Side chain replacements in a nanobody designed against ComFB

The target is competence protein ComFB from Ferrimonas, or possibly one domain of it: MIADIRNYYEILLDQEVQDRQLHQAYSKEQLADLYCLTLNQLPCRYFRHQVDLSAYASTDELIAMQKNVEQAIERAQGYIEKHPRTD

The starting binder is a nanobody (VHH) of 122 residues: QVQLVESGGGLVQPGGSLRLSCAASGRSVSSFSSFRMAWFRQAPGQGLEAVATISGVTGSTYYADSVKGRFTISRDNSKNTLYLQMNSLRAEDTAVYYCAAKEAIFATFGYWGQGTLVTVSS

The two are predicted to dock like this:
Amino acid sequence: MIADIRNYYEILLDQEVQDRQLHQAYSKEQLADLYCLTLNQLPCRYFRHQVDLSAYASTDELIAMQKNVEQAIERAQGYIEKHPRTD
Amino acid sequence: QVQLVESGGGLVQPGGSLRLSCAASGRSVSSFSSFRMAWFRQAPGQGLEAVATISGVTGSTYYADSVKGRFTISRDNSKNTLYLQMNSLRAEDTAVYYCAAKEAIFATFGYWGQGTLVTVSS
Repeated sequence: MIADIRNYYEILLDQEVQDRQLHQAYSKEQLADLYCLTLNQLPCRYFRHQVDLSAYASTDELIAMQKNVEQAIERAQGYIEKHPRTD
Repeated sequence: QVQLVESGGGLVQPGGSLRLSCAASGRSVSSFSSFRMAWFRQAPGQGLEAVATISGVTGSTYYADSVKGRFTISRDNSKNTLYLQMNSLRAEDTAVYYCAAKEAIFATFGYWGQGTLVTVSS
């Protein structure tokens, strides 16, 4: 039995997509592309879902992770806008 | 804890301008530069609308379609202050405007001001 684990970068990306209102700007397929392009730029940062995140990382580390997500999503948005889907 | 206090609301004619300010203070205000800050508004009989947000960590900004090109969000981390410059105001911009803050590691806006009323009327 494996404890319930999550990649914290996926959680941060979900929050960023919400904060940028990207569900209004992108199709479901574009959002899937955005997630893949963004997460593939980021390291993995796993934690146990039921444990307070502060047990795994300092506030400074979490702030740095947020900056990494914002920079990665902006690169991914730029790519999607320059390469619109043709199929 | 962080306290947020808005100012700058008032009565303005259509086409006019206002600048709203939001001063942050309190025990945790030293982390202000890392907060995502936002302006929300609520018109009479309407729900709460997110107007603009600004990231603490990158300075990236996002605007509701209804205000793009007319409103500008900015922040001055040295003064722990958030601003909203509102230009080309319209009657539909009439609302109570709230300052809100989200700590970098939290999912929701946990700190809210009391609101400042903006009325756009001839």

The site is largely helical. Its polar side includes target residues E16, D19, R20, E70 and E74, and next to these lie the target's Y8, L62 and I63, which offer a more hydrophobic surface. The nanobody approaches with all three binding loops, CDR1, CDR2 and CDR3. Residues are numbered sequentially along each chain, without an antibody numbering scheme.

Every structure here, and every gain, loss or lack of change, is computed rather than measured. Each variant is made from and compared with the current lead, which at first is the starting binder.

1. R36K changes a CDR1 arginine that forms salt bridges with target E16, D19 and E70 and rests against D19. The variant ranks higher and becomes the current lead. The lysine keeps the contacts with E16 and D19 but gives up the bridge to E70. Its compact charged tip may fit among these carboxylates better than the broad guanidinium group does, though the contacts alone do not explain the gain.

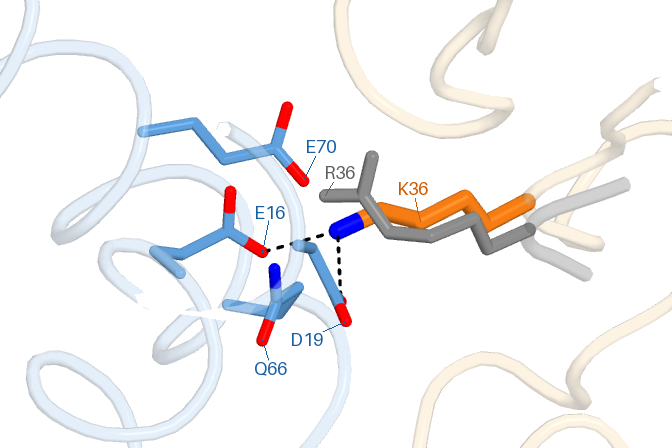
R36K beside target E16, D19, Q66 and E70, with the old side chain in gray, the new one in orange and target residues in blue. Only one of the repeated predictions is pictured each time, with dashes for its possible hydrogen bonds; a bond that most other predictions lack is treated as absent in the text.

2. Y62E replaces a CDR2 tyrosine that, in the current lead, lies against target R20 and hydrogen bonds to R20 and E74. This variant is expected to be a much weaker binder and is set aside. It has no reliably modelled position on the target. Glutamate could in principle pair with R20, but it removes the ring and brings negative charge near E74, either of which may be costly.

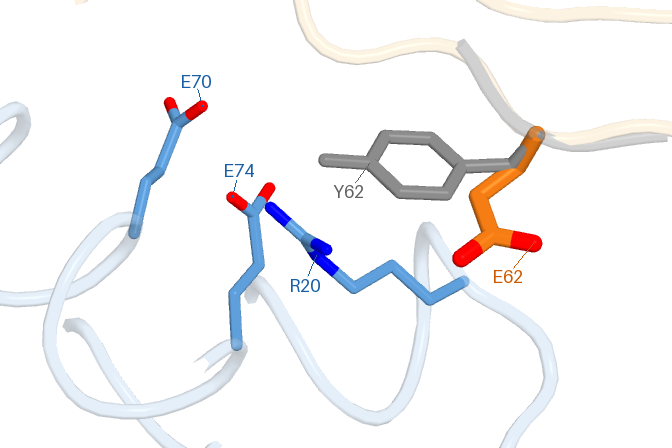
Y62E with target R20, E70 and E74.

3. A104N puts an amide in place of a CDR3 methyl group that touches target I63. The ranking hardly moves, and alanine stays. The asparagine finds no lasting partner, and the nanobody shifts: its F40 meets target Q21, and its A50 meets R20 and Q21. Meanwhile binder S55 loses its hydrogen bond to target E70, and binder V57 leaves Q66 and K67. These gains and losses may roughly cancel.

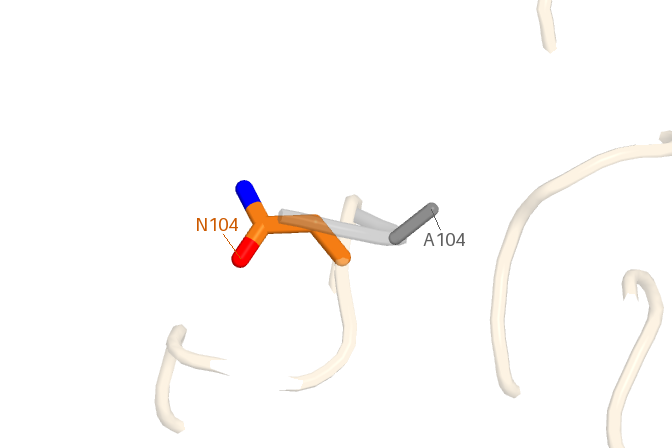
A104N, with the old binder overlaid on the new pose and no target residue near enough to draw.

4. I105V shortens a CDR3 side chain that sits against target L62. Predicted binding is about the same, so the current lead is unchanged. Valine touches target Y8, L12 and L62, and its backbone hydrogen bonds to Y8. Both residues are hydrophobic and branched at the beta carbon, which may make them nearly equivalent here despite the added contacts.

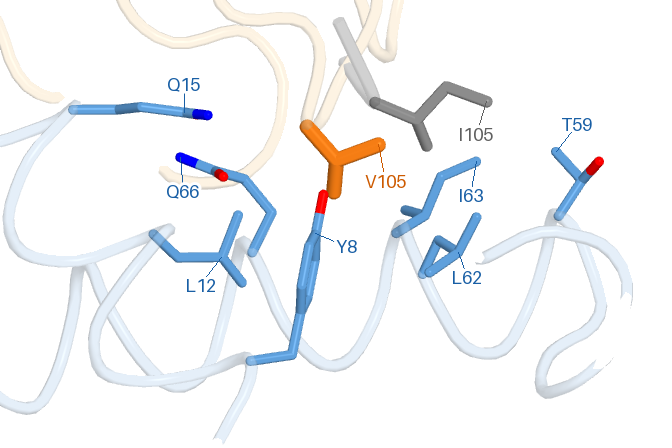
I105V among target residues including Y8, L12, L62 and Q66.

5. V57N introduces a polar group where a CDR2 valine packs against target Q66 and K67. The variant ranks far worse and is dropped. Its placement is too uncertain for new contacts to be read. Glutamine and lysine have nonpolar stems beneath their polar tips, and valine probably suits those stems better than an amide does.

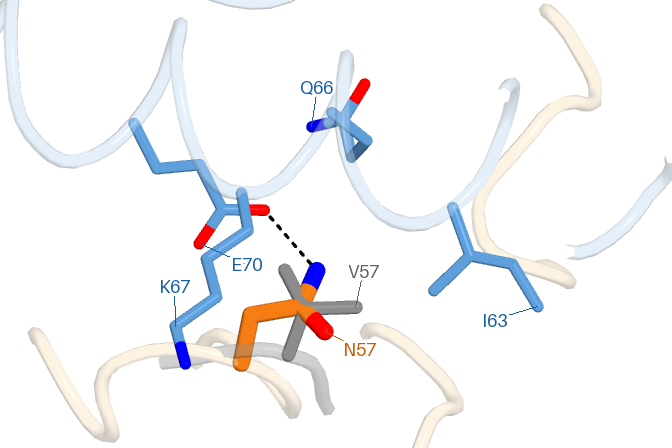
V57N with target I63, Q66, K67 and E70.

6. T58A trims a CDR2 threonine that both leans on target E70 and hydrogen bonds to it. The result is a much poorer predicted binder, and threonine is retained. No dependable model of the complex emerges. Alanine lacks the hydroxyl and some of the bulk, so losing a close polar fit to E70 is a likely cause.

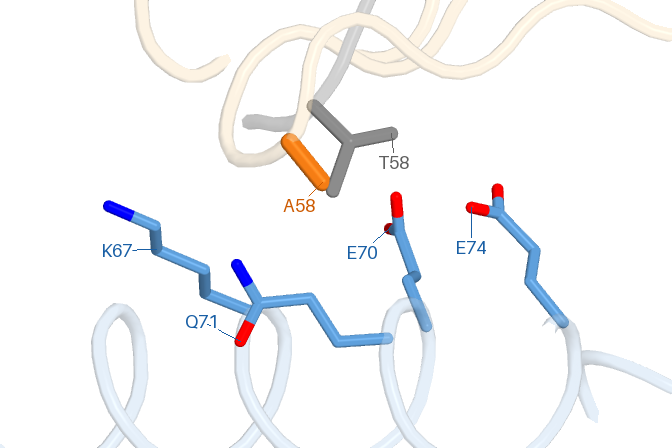
T58A near target K67, E70, Q71 and E74.

7. K102Y exchanges a CDR3 lysine, salt-bridged to target D19, for an aromatic residue. The replacement is predicted to weaken binding and is not kept. Tyrosine lies against target Q15 and Q66 and hydrogen bonds to Q66. CDR2 contacts also rearrange, with binder T58 moving its hydrogen bond from target E70 to E74. The new interactions apparently fail to repay the lost charge pair.

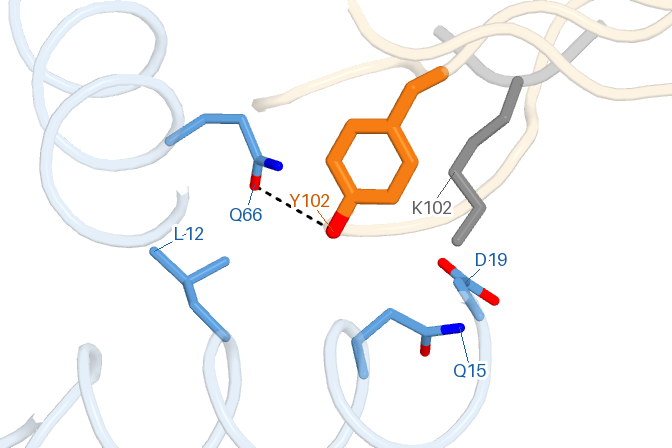
K102Y with target L12, Q15, D19 and Q66.

8. F106L replaces a CDR3 ring that only grazes target Q15. The variant ranks about level with the current lead, which keeps its phenylalanine. Leucine makes the same marginal contact, suggesting that neither side chain contributes much in this arrangement of the loop.

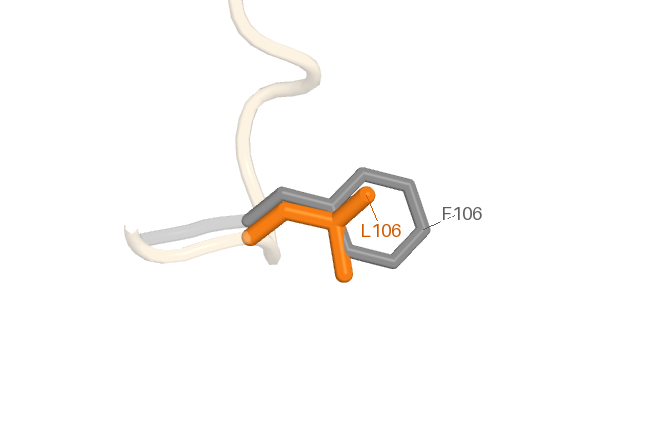
F106L, with no target residue within drawing range.

9. A107S adds a hydroxyl to the next CDR3 residue, which also just brushes target Q15. Expected binding is essentially unchanged, and alanine remains. Serine settles more fully against Q15, but so small a contact may only offset the cost of drawing a hydroxyl away from water.

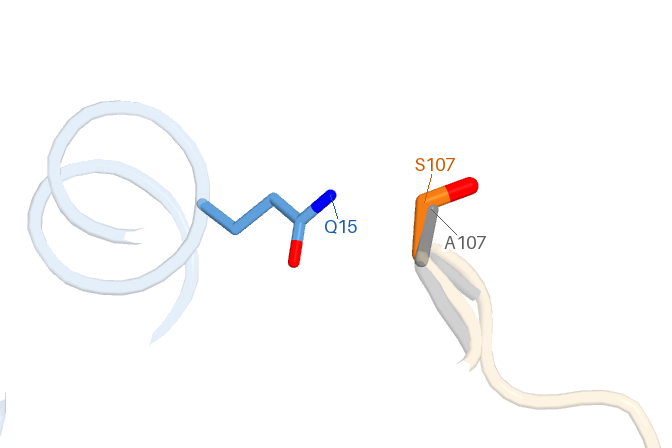
A107S beside target Q15.

10. K36Y alters the CDR1 lysine that bridges to target E16 and D19 and rests on D19. This variant ranks far lower, so lysine stays. The nanobody cannot be placed on the target with any certainty. A bulky, neutral ring cannot form salt bridges and probably leaves this acidic patch without a suitable partner.

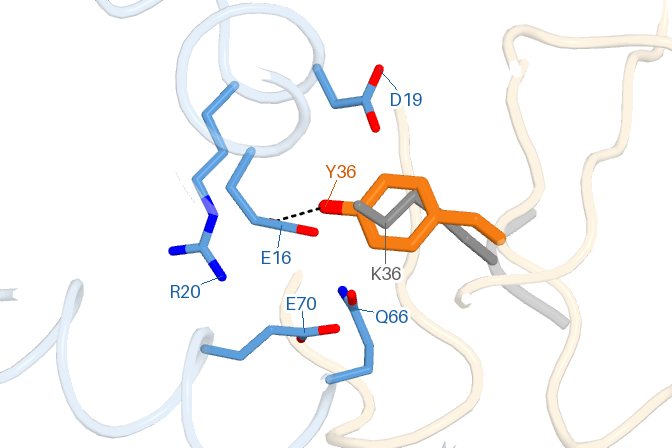
K36Y with target E16, D19, R20, Q66 and E70.

11. T58K puts a long, positive side chain in place of the CDR2 threonine that touches and hydrogen bonds to target E70. Binding is predicted to weaken greatly, and the variant is discarded. There is no trustworthy pose to inspect. Lysine might seem a natural partner for glutamate, but together with T58A this result suggests that the position needs threonine's particular combination of size and hydroxyl.

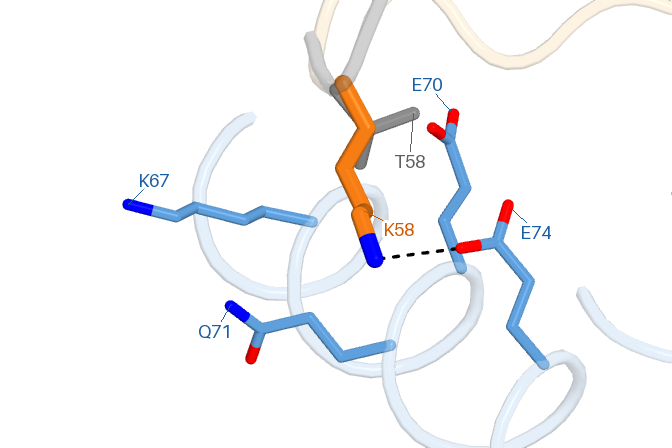
T58K alongside target K67, E70, Q71 and E74.

12. S28G removes the side chain of a CDR1 serine that has no persistent contact with the target. The variant ranks much the same and is not carried forward. Glycine makes no stable contact either, so the position probably lies outside the working interface.

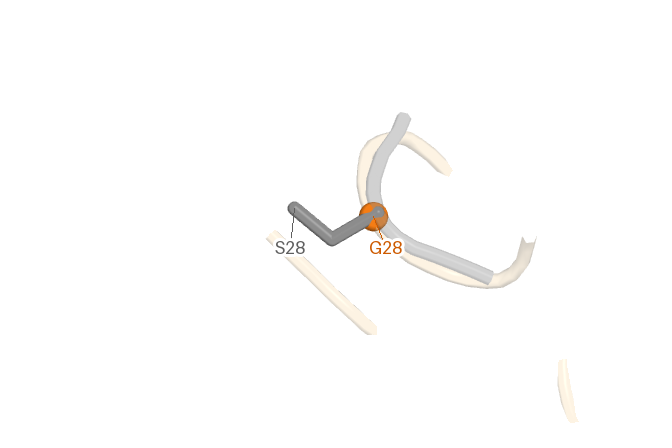
S28G, with no target residue close enough to show.

13. I105G removes the CDR3 side chain that rests on target L62. The variant is expected to be a much stronger binder and becomes the current lead. The glycine backbone hydrogen bonds to target Y8 and Q66. New packing appears elsewhere too: binder S34 on target I63, binder A104 on target Q66, and binder F106 on target S54. Glycine's small size and backbone freedom may let the loop seat more closely, which valine, still branched, would not allow.

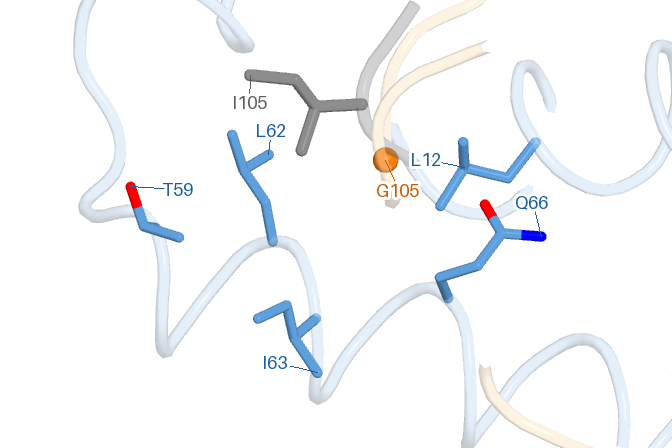
I105G with target L12, T59, L62, I63 and Q66.

14. V57N is now made in the lead carrying G105, where the valine contacts target Q66, K67 and E70. It ranks lower, and valine is kept. Asparagine packs against K67 and E70 and hydrogen bonds to E70, through backbone as well as side chain, but the Q66 contact is gone. Binder T58 also trades its side chain hydrogen bond to E70 for a backbone one. As in variant 5, nonpolar packing seems preferable, and the amide may compete with its neighbor for E70.

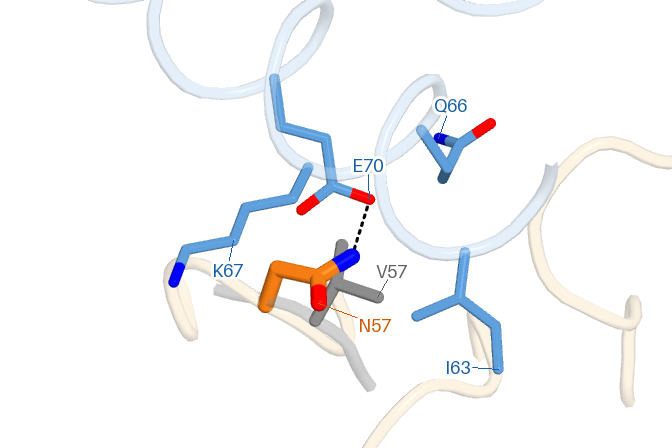
V57N beside target I63, Q66, K67 and E70.

15. K36H substitutes an imidazole for the CDR1 amine that pairs with target E16 and D19. The variant is a far poorer predicted binder, leaving the current lead in place. Histidine only skims target E16, Q66 and E70 and forms no salt bridge. It is shorter than lysine and mostly uncharged at neutral pH, so this position appears to need both reach and positive charge.

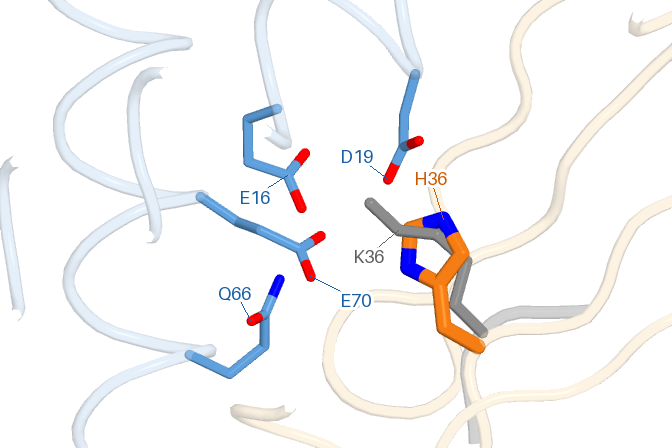
K36H near target E16, D19, Q66 and E70.

16. K102Y is made in the lead carrying G105, where the lysine still pairs with target D19. The variant ranks worse and is not adopted. This time tyrosine makes only glancing contact with target L12, Q15 and Q66. Binder F35 and F106 gain packing, but binder A104 loses target I63 and Q66, and G105 loses its hydrogen bond to target Y8. The missing salt bridge, shared with variant 7, is the simplest explanation.

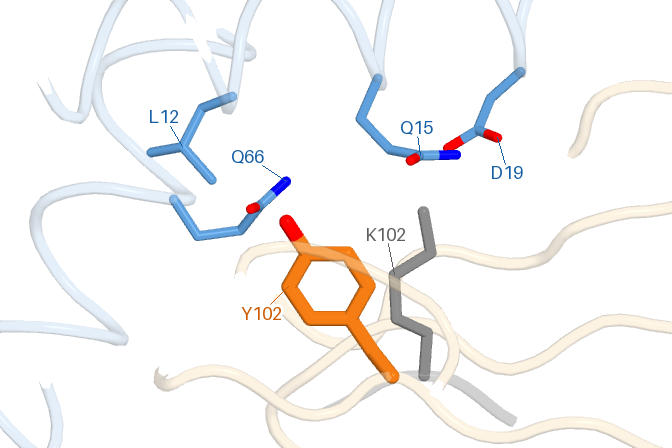
K102Y alongside target L12, Q15, D19 and Q66.

17. T53N changes a CDR2 threonine that scarcely reaches target D19. The replacement is predicted to strengthen binding and joins the current lead. Asparagine hydrogen bonds to the backbone of D19. Its polar group extends farther than threonine's hydroxyl, which probably lets it span the gap.

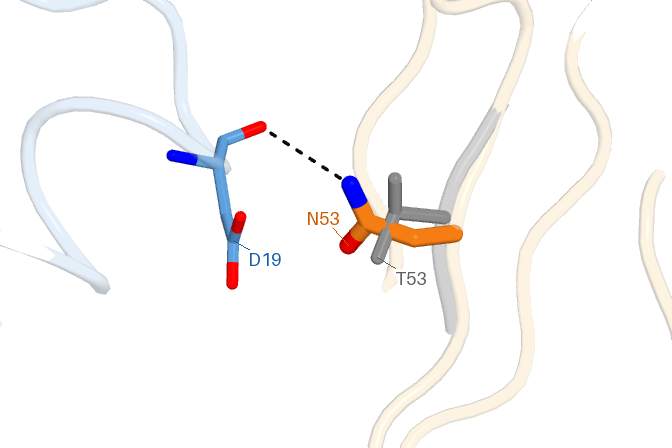
T53N beside target D19.

The best design overall is variant 17, which carries R36K, T53N and I105G and ranks far higher than the start. Its interface is modelled with confidence.

Its sequence is: QVQLVESGGGLVQPGGSLRLSCAASGRSVSSFSSFKMAWFRQAPGQGLEAVANISGVTGSTYYADSVKGRFTISRDNSKNTLYLQMNSLRAEDTAVYYCAAKEAGFATFGYWGQGTLVTVSS

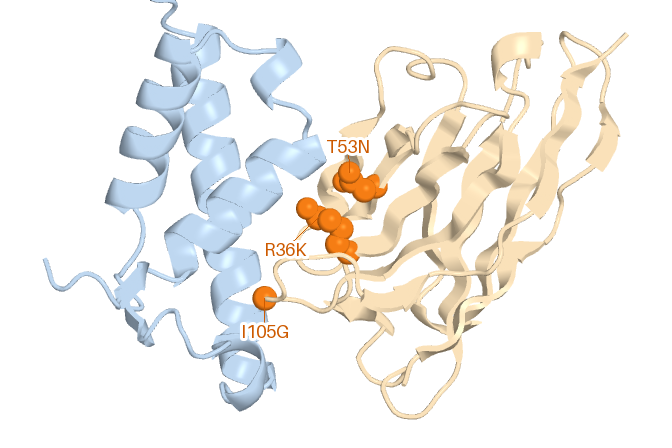
The whole final complex, with the target in pale blue, the binder in pale orange and the replacements R36K, T53N and I105G marked by orange spheres.

Toward the target's E16 and D19, the predictions favor long, positive side chains: binder K36 pairs with both, and K102 with D19. Lysine ranks above arginine at 36, while tyrosine at either position and histidine at 36 are best avoided. Asparagine at binder position 53 adds a hydrogen bond to the backbone of the same aspartate.

In the rest of CDR2, the predictions favor a small hydrophobic residue, V57, against target Q66 and K67, the short hydroxyl-bearing T58 at target E70, and the aromatic Y62 against target R20 and Q21. Asparagine at 57, alanine or lysine at 58 and glutamate at 62 all rank lower, so an opposite charge nearby is not reason enough to add a charged residue. Binder S55 and S60 hydrogen bond to target E70 and E74 respectively, though no variant tests them.

In CDR3, the predictions favor glycine over a branched side chain at 105, with its backbone bonded to target Y8 and Q66. Its neighbors supply the packing: A104 on target I63 and Q66, F106 on target S54 and L62, and A107 on target Q15. Each of these tolerates a replacement alongside I105, but none is varied alongside G105, so the best supported choice is to keep them as they are around the glycine.